Tuning a nanobody against a Flagellimonas porin

The target is a porin family protein from an unclassified Flagellimonas, possibly just one domain of it: MLKRIVLIFALTGTALTGVAQDINFGLTGGFANVRQTVKEGNITISDSESGIYAGAFANFSVNNNFAIQPELLYSAVEDVQAIVVPIMGKFYMTDILYLQTGPQIAFSLEDIPDDFTGVEFGLAGGLGLDITDLFFAQARYSFQLNNSFTGNDNVKVRFNYLTIGLGYKFW

The starting binder is a 114-residue nanobody: QVQLVETGGGLVQPGGSLRLSCTASGFIGRIRFMTWYRQAPGKQRELVAVIPKRSGETNYTDSVRGRFTISRDNTKNMVYLQMNSLKPEDTAVYYCNVYKVYSWGQGTQVTVSS

Predicted structure:
Amino acid sequence: MLKRIVLIFALTGTALTGVAQDINFGLTGGFANVRQTVKEGNITISDSESGIYAGAFANFSVNNNFAIQPELLYSAVEDVQAIVVPIMGKFYMTDILYLQTGPQIAFSLEDIPDDFTGVEFGLAGGLGLDITDLFFAQARYSFQLNNSFTGNDNVKVRFNYLTIGLGYKFW
Amino acid sequence: QVQLVETGGGLVQPGGSLRLSCTASGFIGRIRFMTWYRQAPGKQRELVAVIPKRSGETNYTDSVRGRFTISRDNTKNMVYLQMNSLKPEDTAVYYCNVYKVYSWGQGTQVTVSS
């Protein structure tokens, strides 16, 4: 699992060096909330837990208005710990404010029952603000696209991640 | 693996009450809910009630809403189903599980008969 995660991040970074004008690296972290929603028949119910996230990113500035930012994050949320690998497109609306959207894959660090997958494919979106040339703030929410339950068809289990945090570009 | 053991079933007259218990050996971190199901003779197993680990917002199938109460004690790793105003149609084997993810236990028989 870890080797595949590192490979995905490395391959994404390598492919992006060919299109980027500027490349920055850094660390990010902050608040995380993970929401689990279950639907079985007509009954829907949710539960969530809060914690922190932390990780590293590479930012590939494609032009003045668009950047691609792959990330490798650890979501330290009790009972639902995960490694999250988003690939965020950043669309600048002003010099400092951007919309962000992109795919992500999350890998569970918790034990997984037989009728459950620990791999989550999702889409994330949100906003970010470049506070300075080196610091940014961001808020992001993700939706899981696949069903984490792999058993019979009448159960749907999906995870949603909320992250609100800061990032620091150390060059 | 999580192991599930149901207890507390029995024979009761209509209008009576029973309290079922479920012991779950170790919640796996990804699983934040407990469920009760029941299976009457000749029928499919049906979801009865669900309780989340933290929020306390429970949900129930319509036929038991207002009569059954699901609760949990996270310190004892136990889940309960308080069944009040029991009716003959509540007669079934009751099972706990987590969204049908685990192998079913033996269940506990509830019989409501005059």

The site centers on target strands running from Val34 to Glu49, where hydrophobic Val38, Ile43 and Ile45 lie among acidic Glu40, Asp47 and Glu49. Nearby target loops contribute Asp79, Val80, Pro113, Phe116 and Phe149. The nanobody meets this surface with all three CDR loops and part of its framework. Numbering is sequential along each chain and follows no antibody scheme.

Every structure and binding effect here comes from computational prediction, and none has been measured. Each variant is built on the current lead, initially the starting binder, and compared with it.

1. The E57D/Y99F/K100R variant is predicted to bind on par with the current lead, which stays. In CDR3, Phe99 keeps the tyrosine's contact with target Val38 and adds Glu40. Arg100 preserves the lysine's salt bridge to Glu40 and reaches target Val155. Position 57 in CDR2 only grazes target Ile45 either way. These conservative swaps add contacts without an evident payoff.

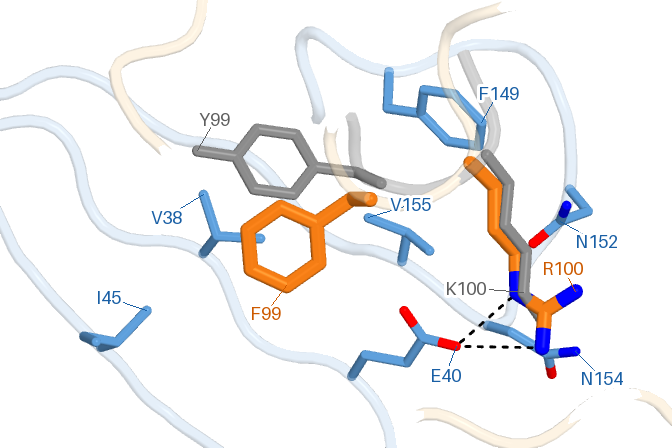
Y99F/K100R near target Val38, Glu40 and Val155, with old side chains in gray, new ones in orange and target residues in blue. These views use one predicted model apiece and draw its polar contacts as dashes; the text counts only contacts that most of the models share.

2. The binder bearing F33W/Y99F/V101I is predicted to stick far worse than the current lead. No reliable binding pose emerges, so there are no new contacts to inspect. In the lead, CDR1's Phe33 lies across target Gln36, Val38 and Ile45 through Asp47, while CDR3's Val101 meets target Pro113, Phe116 and Phe149. Both positions grow here, but crowding is only a guess.

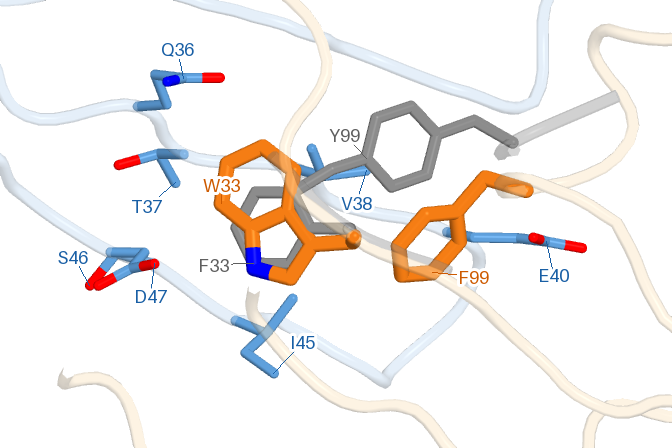
F33W/Y99F with target Gln36, Val38, Glu40, Ile45 and Asp47.

3. G29P/R30S/V101S neither helps nor hurts predicted binding. In CDR1, Ser30 gives up the arginine's salt bridge to target Glu120, hydrogen bonds to Gln36 and Tyr161, and nearby packing. Pro29 remains peripheral, and Ser101 retains only target Pro113. The extensive contacts of Arg30 may be worth less than they appear.

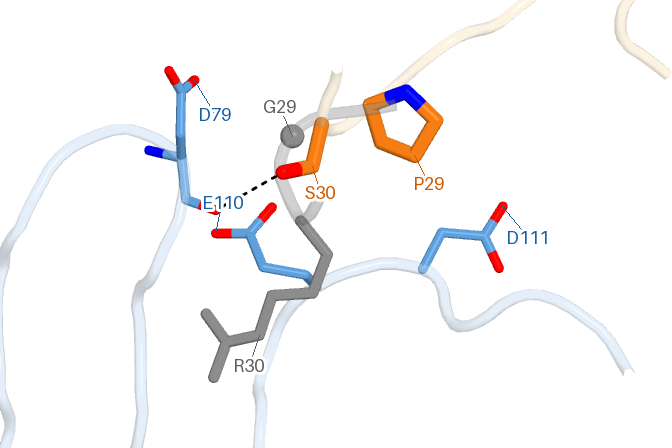
R30S/G29P near target Asp79 and Glu110, with the old binder overlaid on the new pose.

4. Given G29D/R54G/T58I, the binder is expected to bind far worse, and it finds no dependable pose. The lead's Arg54, in CDR2, makes a backbone hydrogen bond to target Asp47 and a salt bridge to Glu49. Glycine might loosen that loop, while binder Asp29 could be repelled by target Asp79. Thr58 had only skimmed target Ile45.

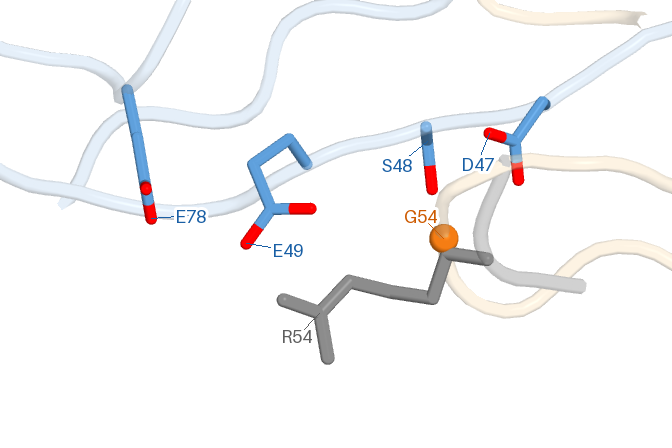
R54G beside target Asp47, Ser48 and Glu49.

5. The P52A/Y99F/K100R variant has stronger predicted binding and becomes the current lead. Phe99 rests against target Val38, and Arg100 again engages Glu40 and Val155. In CDR2, Ala52 keeps target Asp47 but loses the proline's contact with Ile45, while binder Ser55 gains a hydrogen bond to Asp47 and Glu57 settles against Ile45. The same CDR3 pair gave no gain in variant 1, which points toward P52A, perhaps because it lets CDR2 relax against the strand.

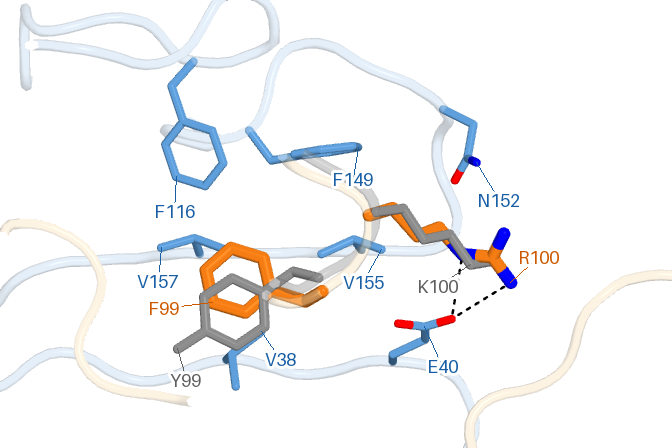
Y99F/K100R with target Val38, Glu40, Val155 and Val157.

6. With R30Y/F33W/E57F, the binder is expected to stick worse than the current lead. Tyr30 trades the salt bridge to target Glu120 for a largely hydrophobic patch including Ile112, Pro113 and Phe116. Trp33 misses target Ser46 and Asp47, and Phe57 only brushes Ile45. Binder Arg32 and Lys53 also lose salt bridges, so the new packing seems insufficient compensation.

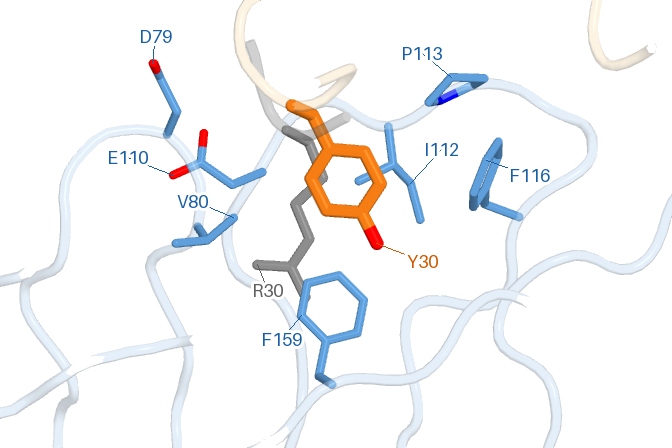
R30Y among target Val80, Ile112, Pro113, Phe116 and Phe159.

7. F33I/S55D/Y102W hurts predicted binding, and the pose shifts. Ile33 loses target Val38. Asp55 forfeits the serine's hydrogen bonds to target Asp47, plausibly because two carboxylates make poor neighbors. In CDR3, Trp102 reaches target Asp115, Phe116 and Phe149, where tyrosine had no lasting contact, but this gain at the edge accompanies losses at the center.

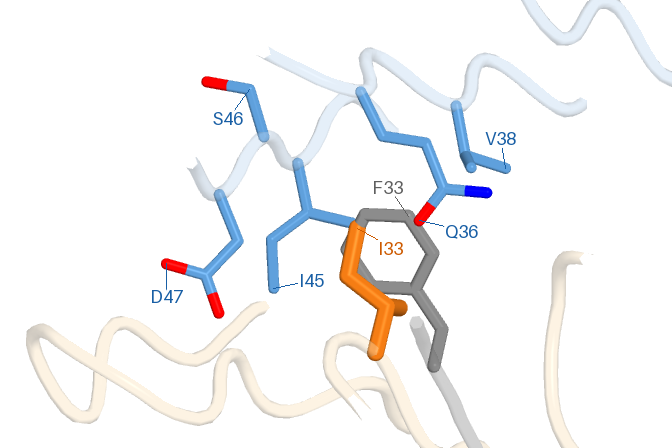
F33I with target Gln36, Val38, Ile45 and Asp47.

8. If the binder receives R30Y/F33P/Y102R, it is predicted to bind worse. The pose moves again, with Tyr30 now beside target Glu49, Glu78 and Asp79, and Arg102 forming a salt bridge to target Asp114. Pro33 retains only target Ile45, probably because its small ring cannot span the surface that phenylalanine covers.

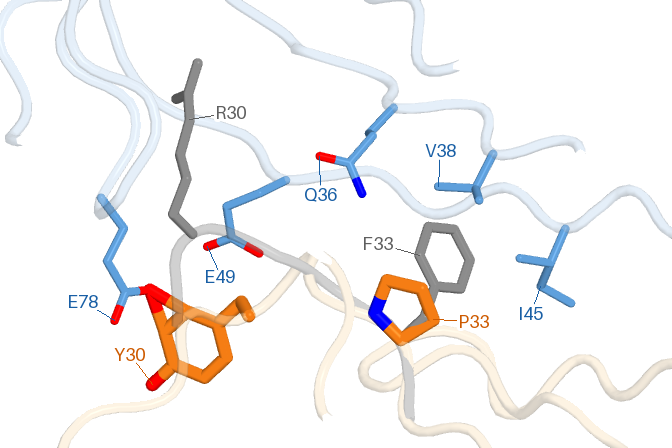
R30Y/F33P near target Gln36, Val38, Ile45, Glu49 and Glu78, with the old binder overlaid on the new pose.

9. For G29A/R30N/F33I, predicted binding is far weaker than the current lead's. Ala29 stays peripheral, Asn30 touches only target Asp79, and Ile33 holds just Val38 and Ile45. Binder Ile31 and Arg32 lose contacts too. Since variant 3 tolerated losing Arg30, position 33 is the likelier suspect, though it is not isolated.

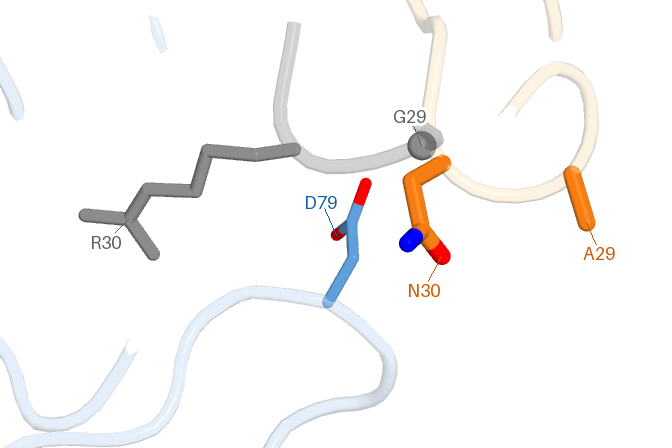
R30N/G29A beside target Asp79, with the old binder overlaid on the new pose.

10. The binder bearing G29N/R30K/K53Q is predicted to stick about as well as the current lead. Asn29 and Lys30 merely graze target Asp79. Gln53 loses the lysine's salt bridge to Asp79 but keeps the backbone hydrogen bond to target Asp47, suggesting that the main chain matters more here than the charge.

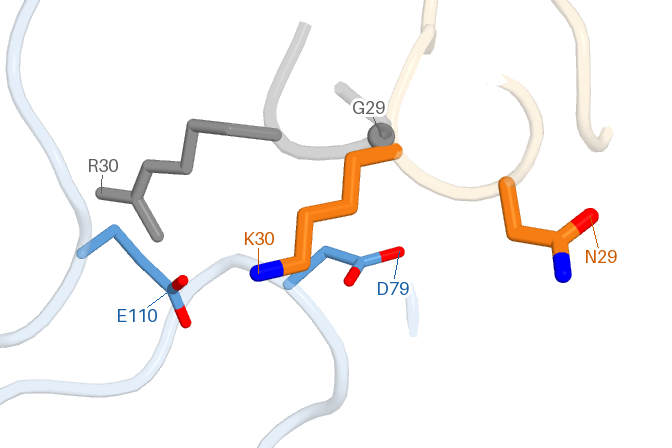
R30K/G29N near target Asp79 and Glu110, with the old binder overlaid on the new pose.

11. I28F/K53H/F99P weakens predicted binding. Position 28 in CDR1 makes no lasting contact before or after. His53 loses both the backbone bond to target Asp47 and the salt bridge to Asp79, while Pro99 lets go of target Val38. Either site could account for the decline, and proline may also distort CDR3.

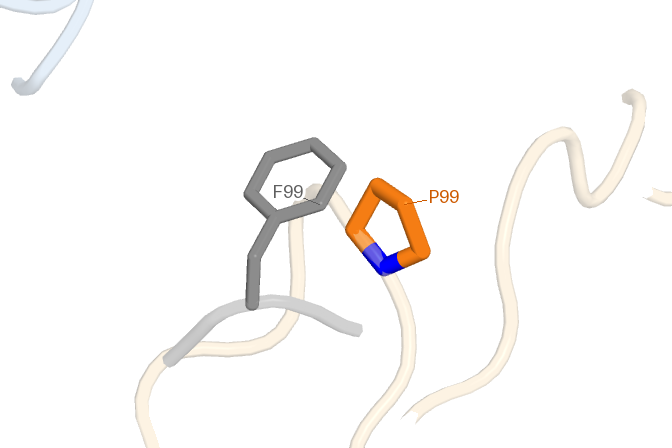
F99P, with the old binder overlaid on the new pose and no target residue near enough to draw.

12. Given I31T/F33M/T58M, the binder is expected to bind worse. Thr31 leaves target Phe116 for Glu49 and a backbone hydrogen bond to Asp79, while binder Arg32 and Lys53 lose their salt bridges to Asp79. Met58 stays marginal. Met33 covers the phenylalanine's footprint except for target Gln36, and a flexible chain may fit less firmly than a flat ring.

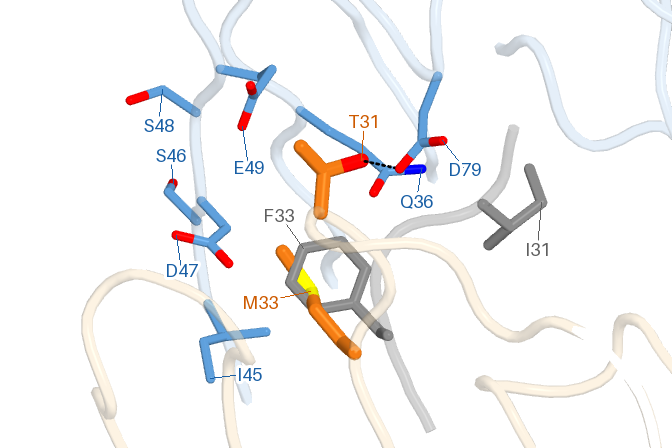
F33M/I31T with target Gln36, Ile45, Asp47, Glu49 and Asp79.

13. The G29H/I51L/V101G variant matches the current lead in predicted binding. His29 hydrogen bonds to the backbone of target Asp111 and touches Pro113, while Leu51 in CDR2 remains marginal. Gly101 abandons most of the valine's contact with target Pro113 and Phe116. His29 might compensate, but variant 3 also suggests that position 101 is forgiving.

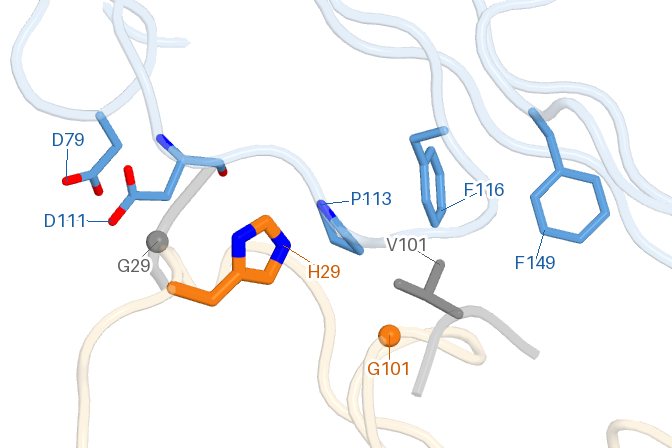
V101G/G29H near target Asp111, Pro113 and Phe116.

14. Carrying R30T/I31L/R54I, the binder is predicted to stick better, and it becomes the current lead. Thr30 swaps the arginine's long reach for hydrogen bonds to target Glu49 and Asp79. Leu31 leaves target Phe116 to nestle among Gln36, Asp47, Ser48, Glu49 and Val80. Ile54 loses the salt bridge to Glu49 but keeps the backbone bond to Asp47 and lies against both. Binder Arg32 loses salt bridges too, so close fit may outweigh charge here, although no single mutation can take the credit.

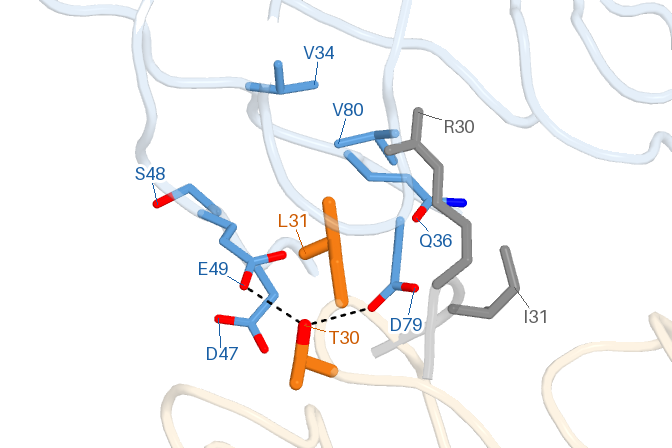
R30T/I31L with target Gln36, Asp47, Glu49, Asp79 and Val80, with the old binder overlaid on the new pose.

15. V50W/A52S/N59L, all in CDR2, hurts predicted binding severely. Trp50 still meets target Ile45, whereas Ser52 exchanges packing for a hydrogen bond to Asp47. Leu59 adds contacts but cannot keep the asparagine's hydrogen bond to the target Thr44 backbone. The pose shifts and binder Tyr37 loses its packing against target Glu40, possibly because tryptophan needs more room than valine.

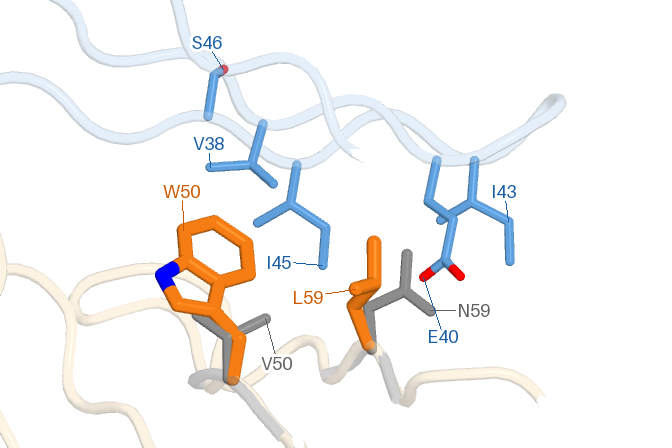
N59L/V50W near target Glu40, Ile43 and Ile45, with the old binder overlaid on the new pose.

16. With G29I/R32F/F33L, the binder is predicted to bind far worse. Ile29 makes no lasting contact, and Leu33 touches the same target residues as phenylalanine did. Phe32, replacing a loosely engaged arginine, presses against target Gln36, Asp47, Glu49 and Phe159. The pose shifts, with binder Thr30 losing hydrogen bonds and Leu31 losing Gln36, so the new ring may displace its neighbors.

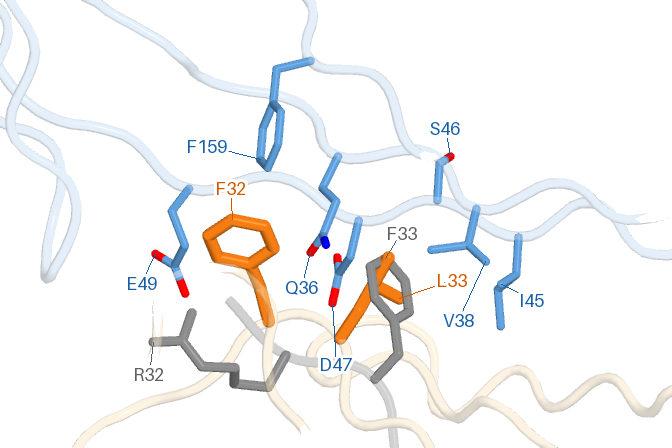
F33L/R32F with target Gln36, Val38, Ile45, Asp47, Glu49 and Phe159.

17. For G29P/K53R/F99Y, predicted binding is weaker than the current lead's. Pro29 touches target Asp79, and Arg53 keeps the backbone bond to Asp47. Tyr99 retains target Val38 and Val155 but loses Glu40 and Val157. Its hydroxyl may fit poorly in this pose, but tyrosine seemed no handicap in the starting binder, so the contacts explain little.

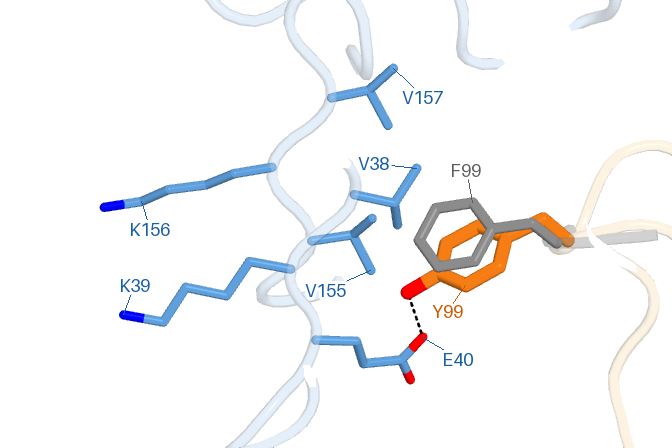
F99Y with target Val38, Glu40, Val155 and Val157.

The best design overall is variant 14, carrying R30T/I31L/P52A/R54I/Y99F/K100R. It is predicted to bind far better than the start, with a confidently modelled interface: QVQLVETGGGLVQPGGSLRLSCTASGFIGTLRFMTWYRQAPGKQRELVAVIAKISGETNYTDSVRGRFTISRDNTKNMVYLQMNSLKPEDTAVYYCNVFRVYSWGQGTQVTVSS

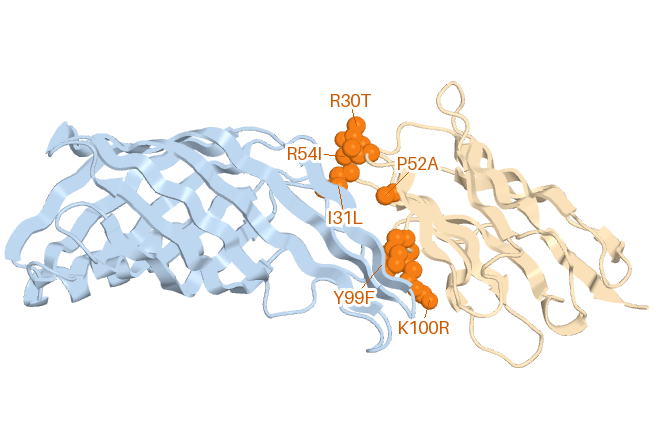
The final complex, with the target in pale blue, the binder in pale orange and side chains that differ from the start as orange spheres.

The predictions favor a binder that fits closely along the target strand from Ile43 to Glu49. Phe33 lies at the center, across target Gln36, Val38 and Ile45 through Asp47. Every variant replacing it fares worse, though always alongside other mutations. CDR2 appears to need compact side chains at 50 and 52, backbone hydrogen bonds from 53 through 55 to target Asp47, and Asn59 bonding to the target Thr44 backbone.

In CDR1, the favored pairing is a small hydrogen-bonding Thr30 beside target Glu49 and Asp79, and an aliphatic Leu31 reaching target Val80. On the other flank, framework Tyr37 and Leu47 join Arg100 around target Glu40, while Phe99 covers the target's valines.

Despite the site's acidity, positive charge at binder positions 30, 53 and 54 looks dispensable, and positions 29 and 101 allow some latitude. The predictions argue against bulky rings at 32 and 50, proline at 33 or 99, glycine at 54, and aspartate at 29 or 55, with the caveat that each was tested in combination. Extra contacts at the rim do not appear to repay a disturbed fit along the central strand.